Mutations at the interface between a nanobody and UPF0237 protein RUM_06200

The starting design was a 120-residue nanobody modelled against the UPF0237 protein RUM_06200, lying across the target's strands, a helix and the C-terminal tail.

Target sequence: MRAVVTVIGKDNVGILHQVSGICAEYRANVIEVTQSVLQDLFAMIMLVDISAMTTDFAVLSDRMNQLGEELGLSIHTMHEDIFNSMHRI

Starting nanobody: QVQLQESGGGLVQAGGSLRLSCAASGSIVIIFSMGWYRQAPGKEREFVAGIGILGKTDYADSVKGRFTISRDNDTVYLQMNSLKPEDTAVYYCAAKDLLGEGLGEGYSYWGQGTQVTVSS

This is the structural model for those sequences.
Amino acid sequence: MRAVVTVIGKDNVGILHQVSGICAEYRANVIEVTQSVLQDLFAMIMLVDISAMTTDFAVLSDRMNQLGEELGLSIHTMHEDIFNSMHRI
Amino acid sequence: QVQLQESGGGLVQAGGSLRLSCAASGSIVIIFSMGWYRQAPGKEREFVAGIGILGKTDYADSVKGRFTISRDNDTVYLQMNSLKPEDTAVYYCAAKDLLGEGLGEGYSYWGQGTQVTVSS
Repeated sequence: MRAVVTVIGKDNVGILHQVSGICAEYRANVIEVTQSVLQDLFAMIMLVDISAMTTDFAVLSDRMNQLGEELGLSIHTMHEDIFNSMHRI
Repeated sequence: QVQLQESGGGLVQAGGSLRLSCAASGSIVIIFSMGWYRQAPGKEREFVAGIGILGKTDYADSVKGRFTISRDNDTVYLQMNSLKPEDTAVYYCAAKDLLGEGLGEGYSYWGQGTQVTVSS
């Protein structure tokens, strides 16, 4: 069972560290990271295995949302199925 | 700032095959999804196939089993087999970036189109 974390906003130091740190806290294993910076705009997609998580998905999602509010970033956490349903242009 | 360049179109006999390619270039952060649309004369543009950044594919019913979409980074391919006259259209490459206020709300980019003509 996998989740996707997306991060969009003004680039600043340590975003990847902080997001992956929350994953580690809940035993959510990071599988793949894609990130890019265009000028001062940061974007990241993180694929996470949540099969061994010690808490509910909602706890992870709430912590990620709180981090986004603290850093002024748009951070969303969703199940992989939901993420993949948004492809069509 | 973002450019999509299609190639691989042309004239082919019914039952034949073509492979379309589309490369994205320019100032783009992350391409969330890429795909192909087509438009025949006098018809509305319609979805053909799409592929997301995680590799999930989606196809219009009319092309399932005949067309295969694939992606390598910022380049998307459409393998078209068992072509029929009704596949005749201008094929447009499309891409959506990750930017925007919500998921799926990124900016959309379109290529200039490549003509595919299938003769009987």

Residues are numbered sequentially along each chain, without an antibody numbering scheme. The nanobody's CDR1 met the target's strand residues around Ser36 and Ala43, while all three CDRs converged on its helical Phe83. Framework and CDR side chains held the target's tail, His87 to Ile89, with nanobody Asp58 forming a salt bridge to Arg88. All structures and binding changes described here were computed, and none was measured. Each round mutated the best design so far, termed the reference. Throughout, mutated residues belong to the nanobody and their contact partners to the target.

The first round combined Ser27→Lys + Lys56→Thr. Ser27 had rested against Leu38, and Lys56 against Asn84. Engineered into the reference, the pair loosened predicted binding. No reliable complex emerged, leaving the responsible mutation unidentified.

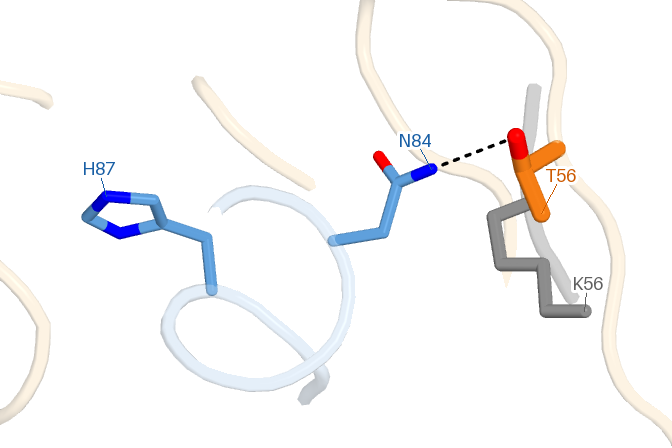
Lys56→Thr beside target Asn84 and His87, with the old side chain gray, the new one orange and target residues blue. These views use one predicted model apiece and draw its polar contacts as dashes; only those that persist from model to model count as bonds in the text.

Next came Gly52→Pro + Leu103→Ile. Gly52 had grazed His87, while Leu103 lay against Met78, Phe83 and Met86. The variant behaved as a severely compromised binder in the model, with no dependable pose. Proline may have distorted CDR2, although the pairing prevented a firm assignment.

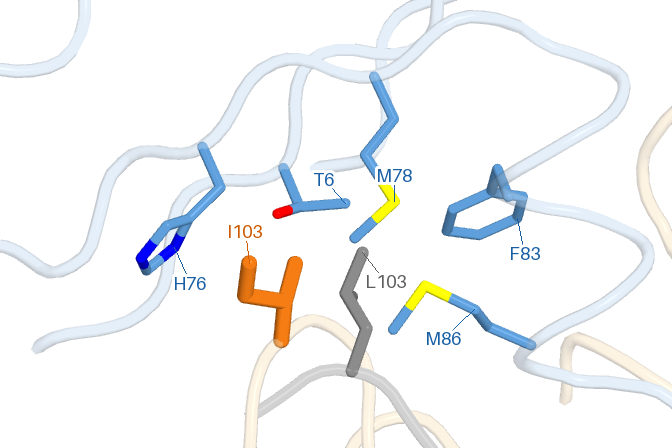
Leu103→Ile with target Met78, Phe83 and Met86.

Gly35→Phe + Gly100→Ser added side chains where the nanobody had only brushed Ile89 and Ile8, respectively. This variant was predicted to associate far less readily than the reference. Its placement was uncertain, but a ring at position 35 may have crowded the target's tail.

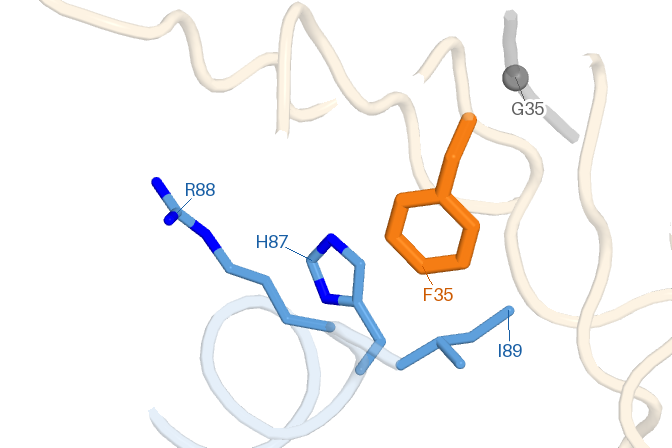
Gly35→Phe with target His87, Arg88 and Ile89.

In Ser33→Thr + Gly35→Arg, the serine being replaced had touched His87 and hydrogen-bonded to its backbone, near the glycine's marginal contact with Ile89. The mutations greatly weakened predicted binding and yielded no trustworthy pose. Threonine retains a hydroxyl, so the bulky, charged arginine seemed the likelier cause.

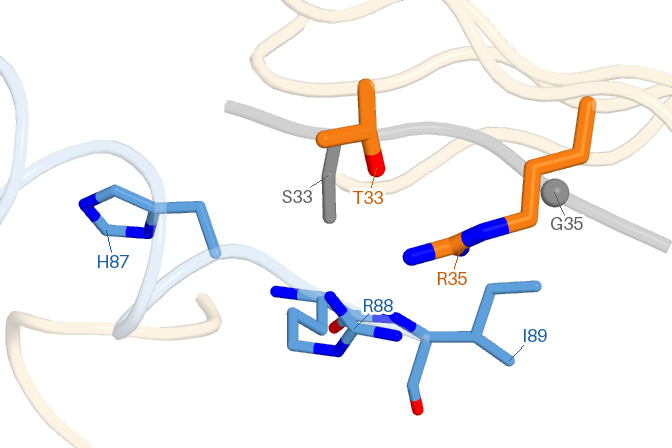
Ser33→Thr and Gly35→Arg with target His87, Arg88 and Ile89.

Val29→Ala + Gly35→Arg paired the same arginine with a shortening of Val29, which had contacted Leu38 and Ala43 and made a backbone hydrogen bond to Ser36. Introduced together, they sharply loosened modelled binding. The complex was again unresolved, and the shared mutation cast further suspicion on Arg35.

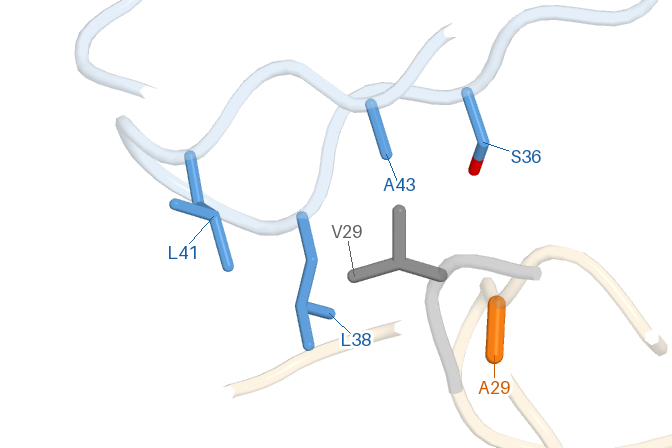
Val29→Ala with target Ser36, Leu38 and Ala43.

Gly52→His + Lys96→Leu altered the glycine near His87 and a lysine that lay against Ile89 and hydrogen-bonded to the Arg88 backbone. The variant was modelled as a much poorer binder, without a credible pose. Either crowding at position 52 or loss of the lysine's amino group could have been responsible.

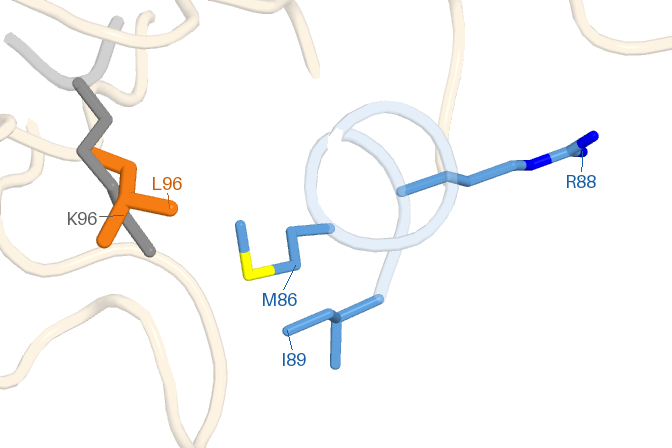
Lys96→Leu with target Met86, Arg88 and Ile89.

Gly35→Tyr + Lys96→Val changed two neighbours of Ile89, including the lysine bonded to Arg88. The variant was expected to associate far less readily, and could not be placed with confidence. Every large residue at position 35 had now accompanied a steep decline, suggesting limited room, though none was tested alone.

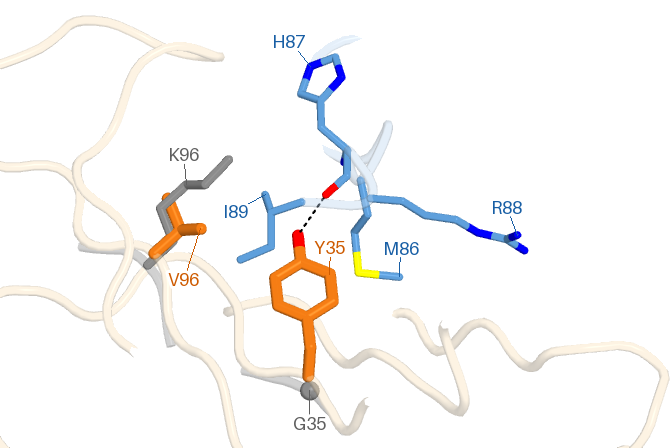
Gly35→Tyr and Lys96→Val with target Met86, His87, Arg88 and Ile89.

Phe32→Tyr + Leu54→Phe addressed the helix, where Phe32 had contacted Phe83, Met86 and His87, and Leu54 had touched Phe83. The pair improved predicted binding and became the reference. Tyr32 kept Phe83 and His87, while Phe54 lay across the target's strands at Val4, Glu32, Ile45 and Leu47. Elsewhere, nanobody Ile53 gained Thr34 and Leu103 gained His76, while Val29 lost Ala43 and Ala94 lost Ile89. Covering a largely hydrophobic patch with a ring plausibly helped, but the two mutations were not separated.

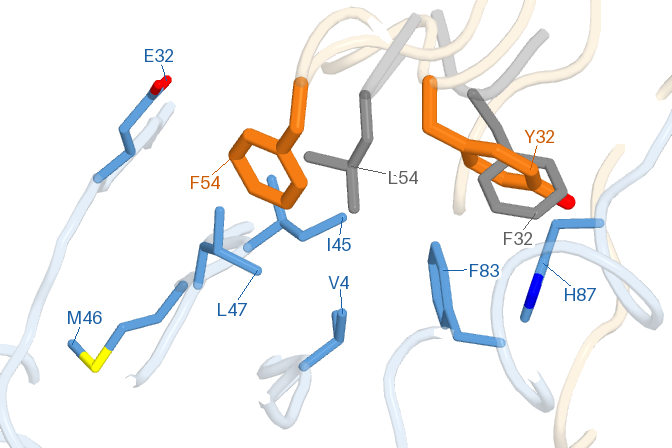
Leu54→Phe and Phe32→Tyr with target Val4, Glu32, Ile45, Leu47, Phe83 and His87.

Ile30→Arg + Phe54→Tyr followed. Ile30 had nestled among Thr34, Gln35, Ala43, Met44 and Ile45, and Phe54 covered the patch around Val4 and Leu47. Placed in the reference, these mutations greatly loosened predicted binding, and no convincing pose remained. Both brought polar groups to largely nonpolar contacts, where shedding water would probably be costly.

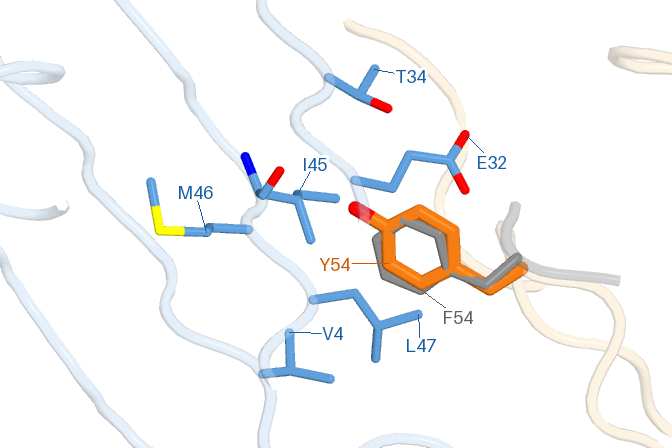
Phe54→Tyr with target Val4, Glu32, Ile45 and Leu47.

Val29→Leu alone enlarged the residue that touched Leu38 and bonded through its backbone to Ser36. The variant behaved in the model as a binder roughly equivalent to the reference and was not adopted. Leu29 kept the hydrogen bond and exchanged Leu38 for packing against Ser36, Val37, Leu41 and Ala43. Nanobody Leu99 lost Leu41 and Ala94 regained Ile89, so packing seemed to have been redistributed without net benefit.

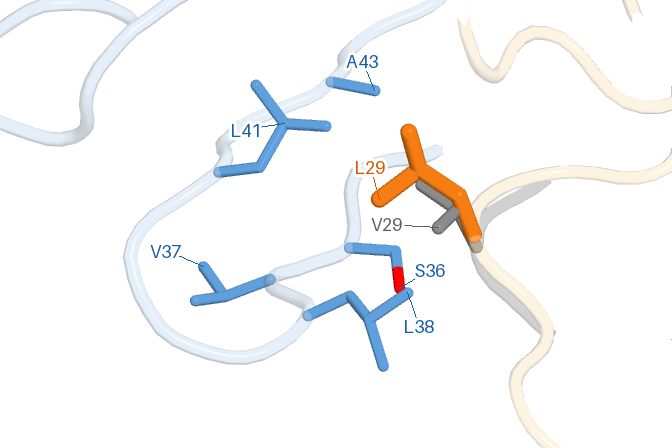
Val29→Leu with target Ser36, Val37, Leu38, Leu41 and Ala43.

Tyr32→Met + Glu105→Pro replaced the ring against Phe83 and His87 and a glutamate with no persistent contact. The variant was predicted to associate less readily. Met32 retained both partners and added Ile45, while Pro105 made no lasting contact. The contacts did not explain the decline, which might reflect lost aromatic packing or a constrained CDR3.

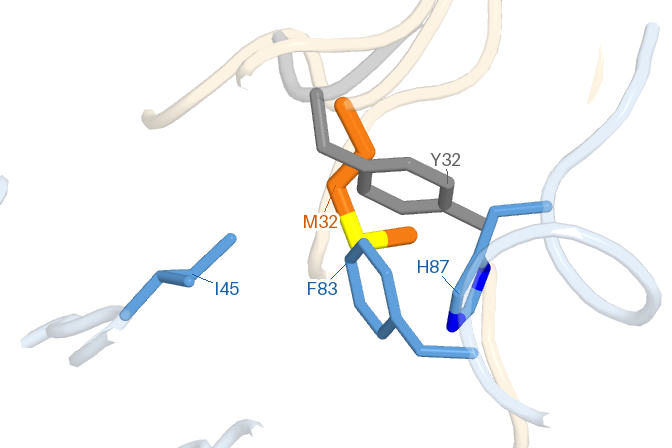
Tyr32→Met with target Ile45, Phe83 and His87.

Leu103→Thr changed a residue that, in this reference, rested on His76 and Met78. The mutation weakened predicted binding. Thr103 held no stable contact, suggesting that a small polar side chain was a poor substitute for a hydrophobic one here.

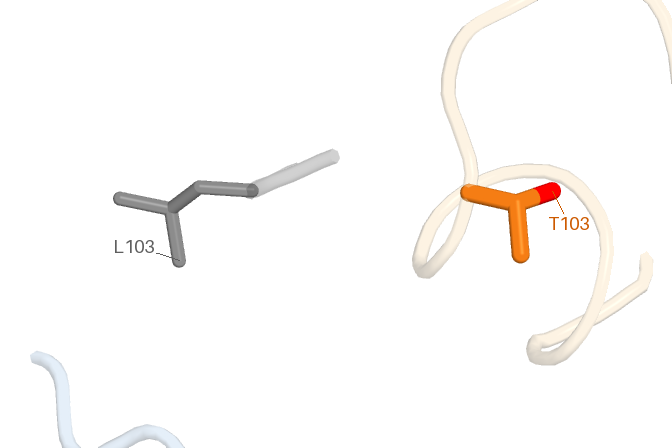
Leu103→Thr, with the previous binder superposed on the new pose.

Phe54→Tyr + Gly104→Thr involved the ring on Val4, Glu32, Ile45 and Leu47 and a glycine whose backbone bonded to His87. Engineered into the reference, the pair loosened modelled binding. Tyr54 gained a hydrogen bond to the Ile45 backbone but lost Val4. Thr104 gave up the His87 bond and merely grazed Met86, and nanobody Leu103 lost His76. The new bond apparently did not offset these losses.

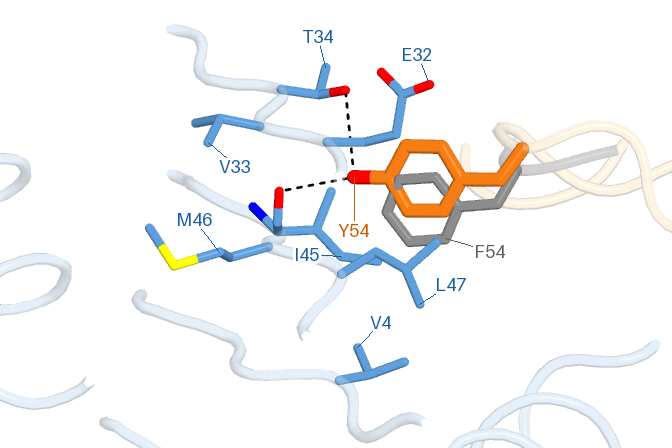
Phe54→Tyr with target Val4, Glu32, Ile45 and Leu47.

Met34→Ala + Phe54→Tyr combined the same ring substitution with truncation of a methionine that scarcely reached Ile89. The variant was modelled as a severely compromised binder with no reliable pose. This methionine usually points into a nanobody's core, so its removal may have unsettled CDR1. Tyr54 also remained suspect, having appeared only in poorer variants, though always with a partner.

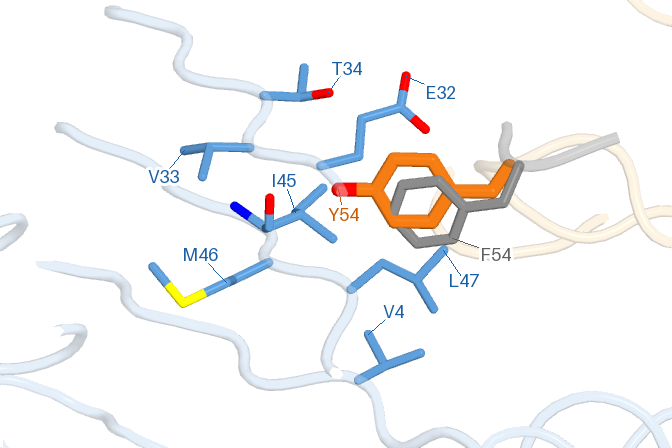
Phe54→Tyr with target Val4, Glu32, Thr34, Ile45 and Leu47.

Ile30→Tyr + Glu105→Leu altered the isoleucine seated between Thr34, Gln35 and the Ala43–Ile45 stretch, along with the glutamate that lacked a lasting partner. The variant was expected to associate much less readily. Tyr30 touched only Leu41 and Ala43, Leu105 found no stable partner, and nanobody Ser33 lost its bond to His87. The ring was probably too large for the isoleucine's site.

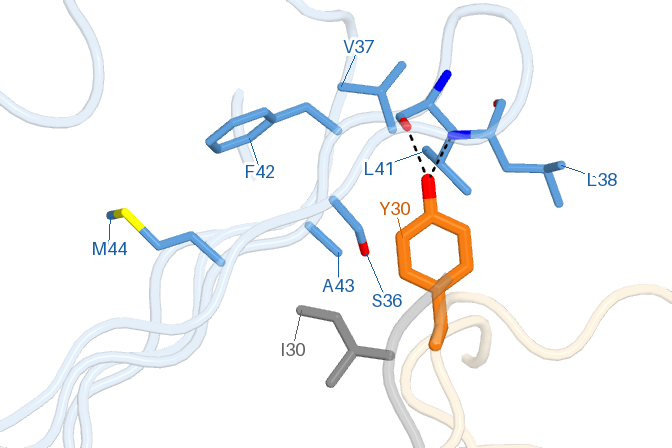
Ile30→Tyr with target Leu41, Ala43 and Met44.

Ser33→Ala removed the hydroxyl from the residue hydrogen-bonded to the His87 backbone. It improved predicted binding and was carried into the reference. Ala33 packed against His87 instead. Nanobody Lys96 gained a bond to the Met86 backbone, Glu101 a backbone bond to Ser74, and Ala94 contact with Ile89, although Val29 lost Leu38 and Leu103 lost His76. The serine's bond was thus dispensable, and a methyl group may have let the tail settle more favorably.

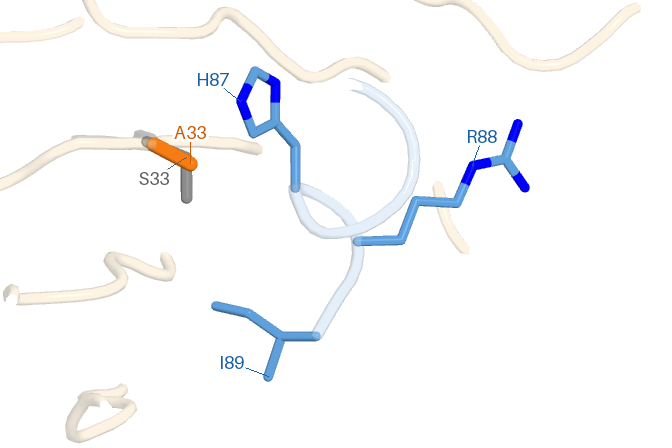
Ser33→Ala with target His87, Arg88 and Ile89.

Gly102→Lys + Leu103→Val changed a glycine that skimmed Ile8, Ser74 and His76, and the leucine now contacting Thr6, Met78, Phe83 and Met86. In the reference background, the pair left predicted binding about the same and was not kept. Lys102 lay against His76, Val103 retained all but Thr6, and nanobody Lys96 lost its Met86 bond. Unlike the similarly sized threonine, valine held the hydrophobic patch, suggesting that nonpolar character mattered more than length, although the backgrounds differed and Lys102 may have compensated.

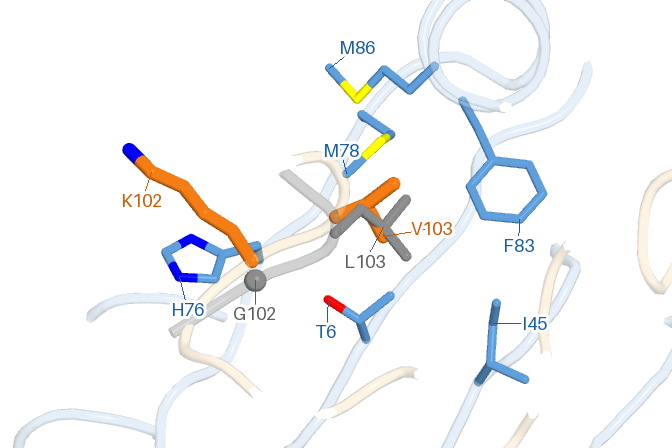
Leu103→Val and Gly102→Lys with target His76, Met78, Phe83 and Met86.

Ala94→Tyr + Gly104→Pro replaced an alanine against Ile89 and a glycine now only brushing Met86. The variant behaved as an improved binder in the model and became the reference. Tyr94 kept Ile89 and hydrogen-bonded to the His87 backbone, while nanobody Lys96 recovered its bond to Arg88. Pro104 remained marginal to the interface. The contacts pointed to tyrosine, which could both pack and bond along the tail, but proline might also have helped by stiffening CDR3.

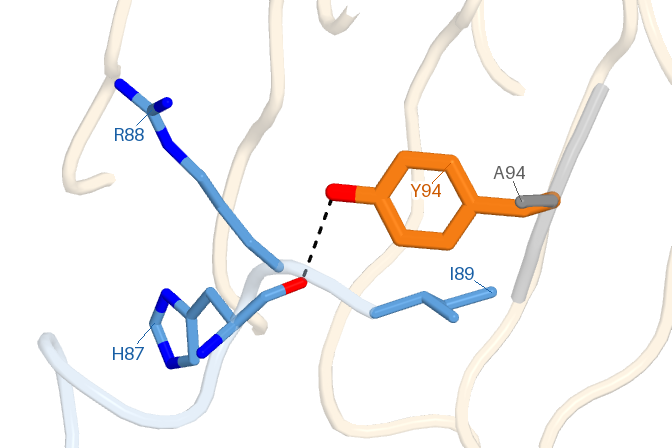
Ala94→Tyr with target His87, Arg88 and Ile89.

Phe54→Lys + Tyr94→Arg exchanged the ring on Val4, Glu32, Ile45, Leu47 and Phe83, and the ring against His87 and Ile89, for cationic side chains. This variant was predicted to associate far less readily and gave no dependable complex. Charge beside hydrophobic residues was probably unfavorable, and any attraction between Lys54 and target Glu32 was insufficient to rescue the pair.

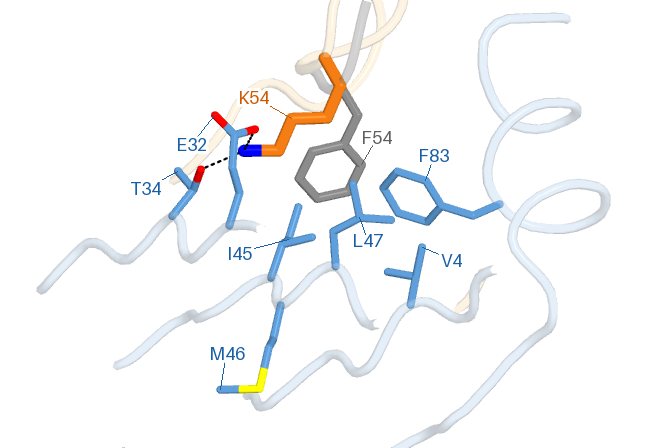
Phe54→Lys with target Val4, Glu32, Ile45, Leu47 and Phe83.

The best design overall therefore carried Phe32→Tyr + Ser33→Ala + Leu54→Phe + Ala94→Tyr + Gly104→Pro. Its interface was modelled with confidence, and its predicted binding was far better than that of the starting design.

Final nanobody: QVQLQESGGGLVQAGGSLRLSCAASGSIVIIYAMGWYRQAPGKEREFVAGIGIFGKTDYADSVKGRFTISRDNDTVYLQMNSLKPEDTAVYYCYAKDLLGEGLPEGYSYWGQGTQVTVSS

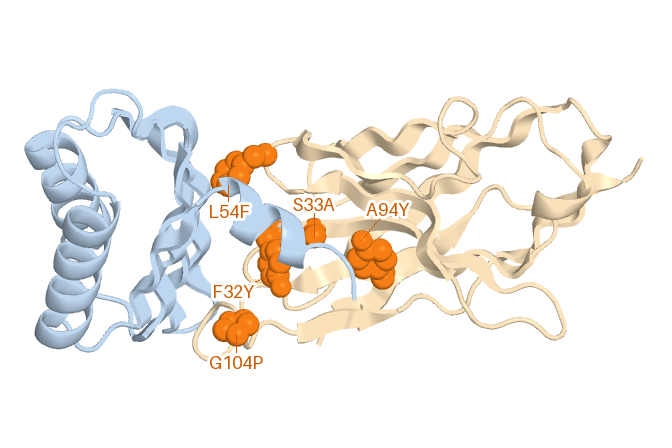
The whole final complex, with the target pale blue, the nanobody pale orange and side chains that differ from the start as orange spheres.

Taken together, the predictions favored hydrophobic coverage of the target's strands and helix. The preferred nanobody had a compact aliphatic residue at position 30 against target Thr34 and Ala43–Ile45, phenylalanine at 54 over Val4, Ile45 and Leu47, an aromatic ring at 32 beside Phe83 and His87, and leucine or possibly valine at 103 against Met78, Phe83 and Met86. Position 29 accepted valine or leucine, both keeping the backbone bond to target Ser36.

Along the target's tail, the predictions favored packing combined with hydrogen bonds to the backbone. Alanine suited nanobody position 33, Tyr37, Tyr94 and Lys96 supplied the bonds, and the untested Asp58 paired with target Arg88. The results argued against replacing the nanobody's Gly35 or Gly52 with larger residues, truncating Met34, putting an aliphatic residue at 96, bulk or charge at 30, charge at 94, or polar groups at 54 and 103. Of these cautions, only the one at position 103 rested on a mutation tested alone.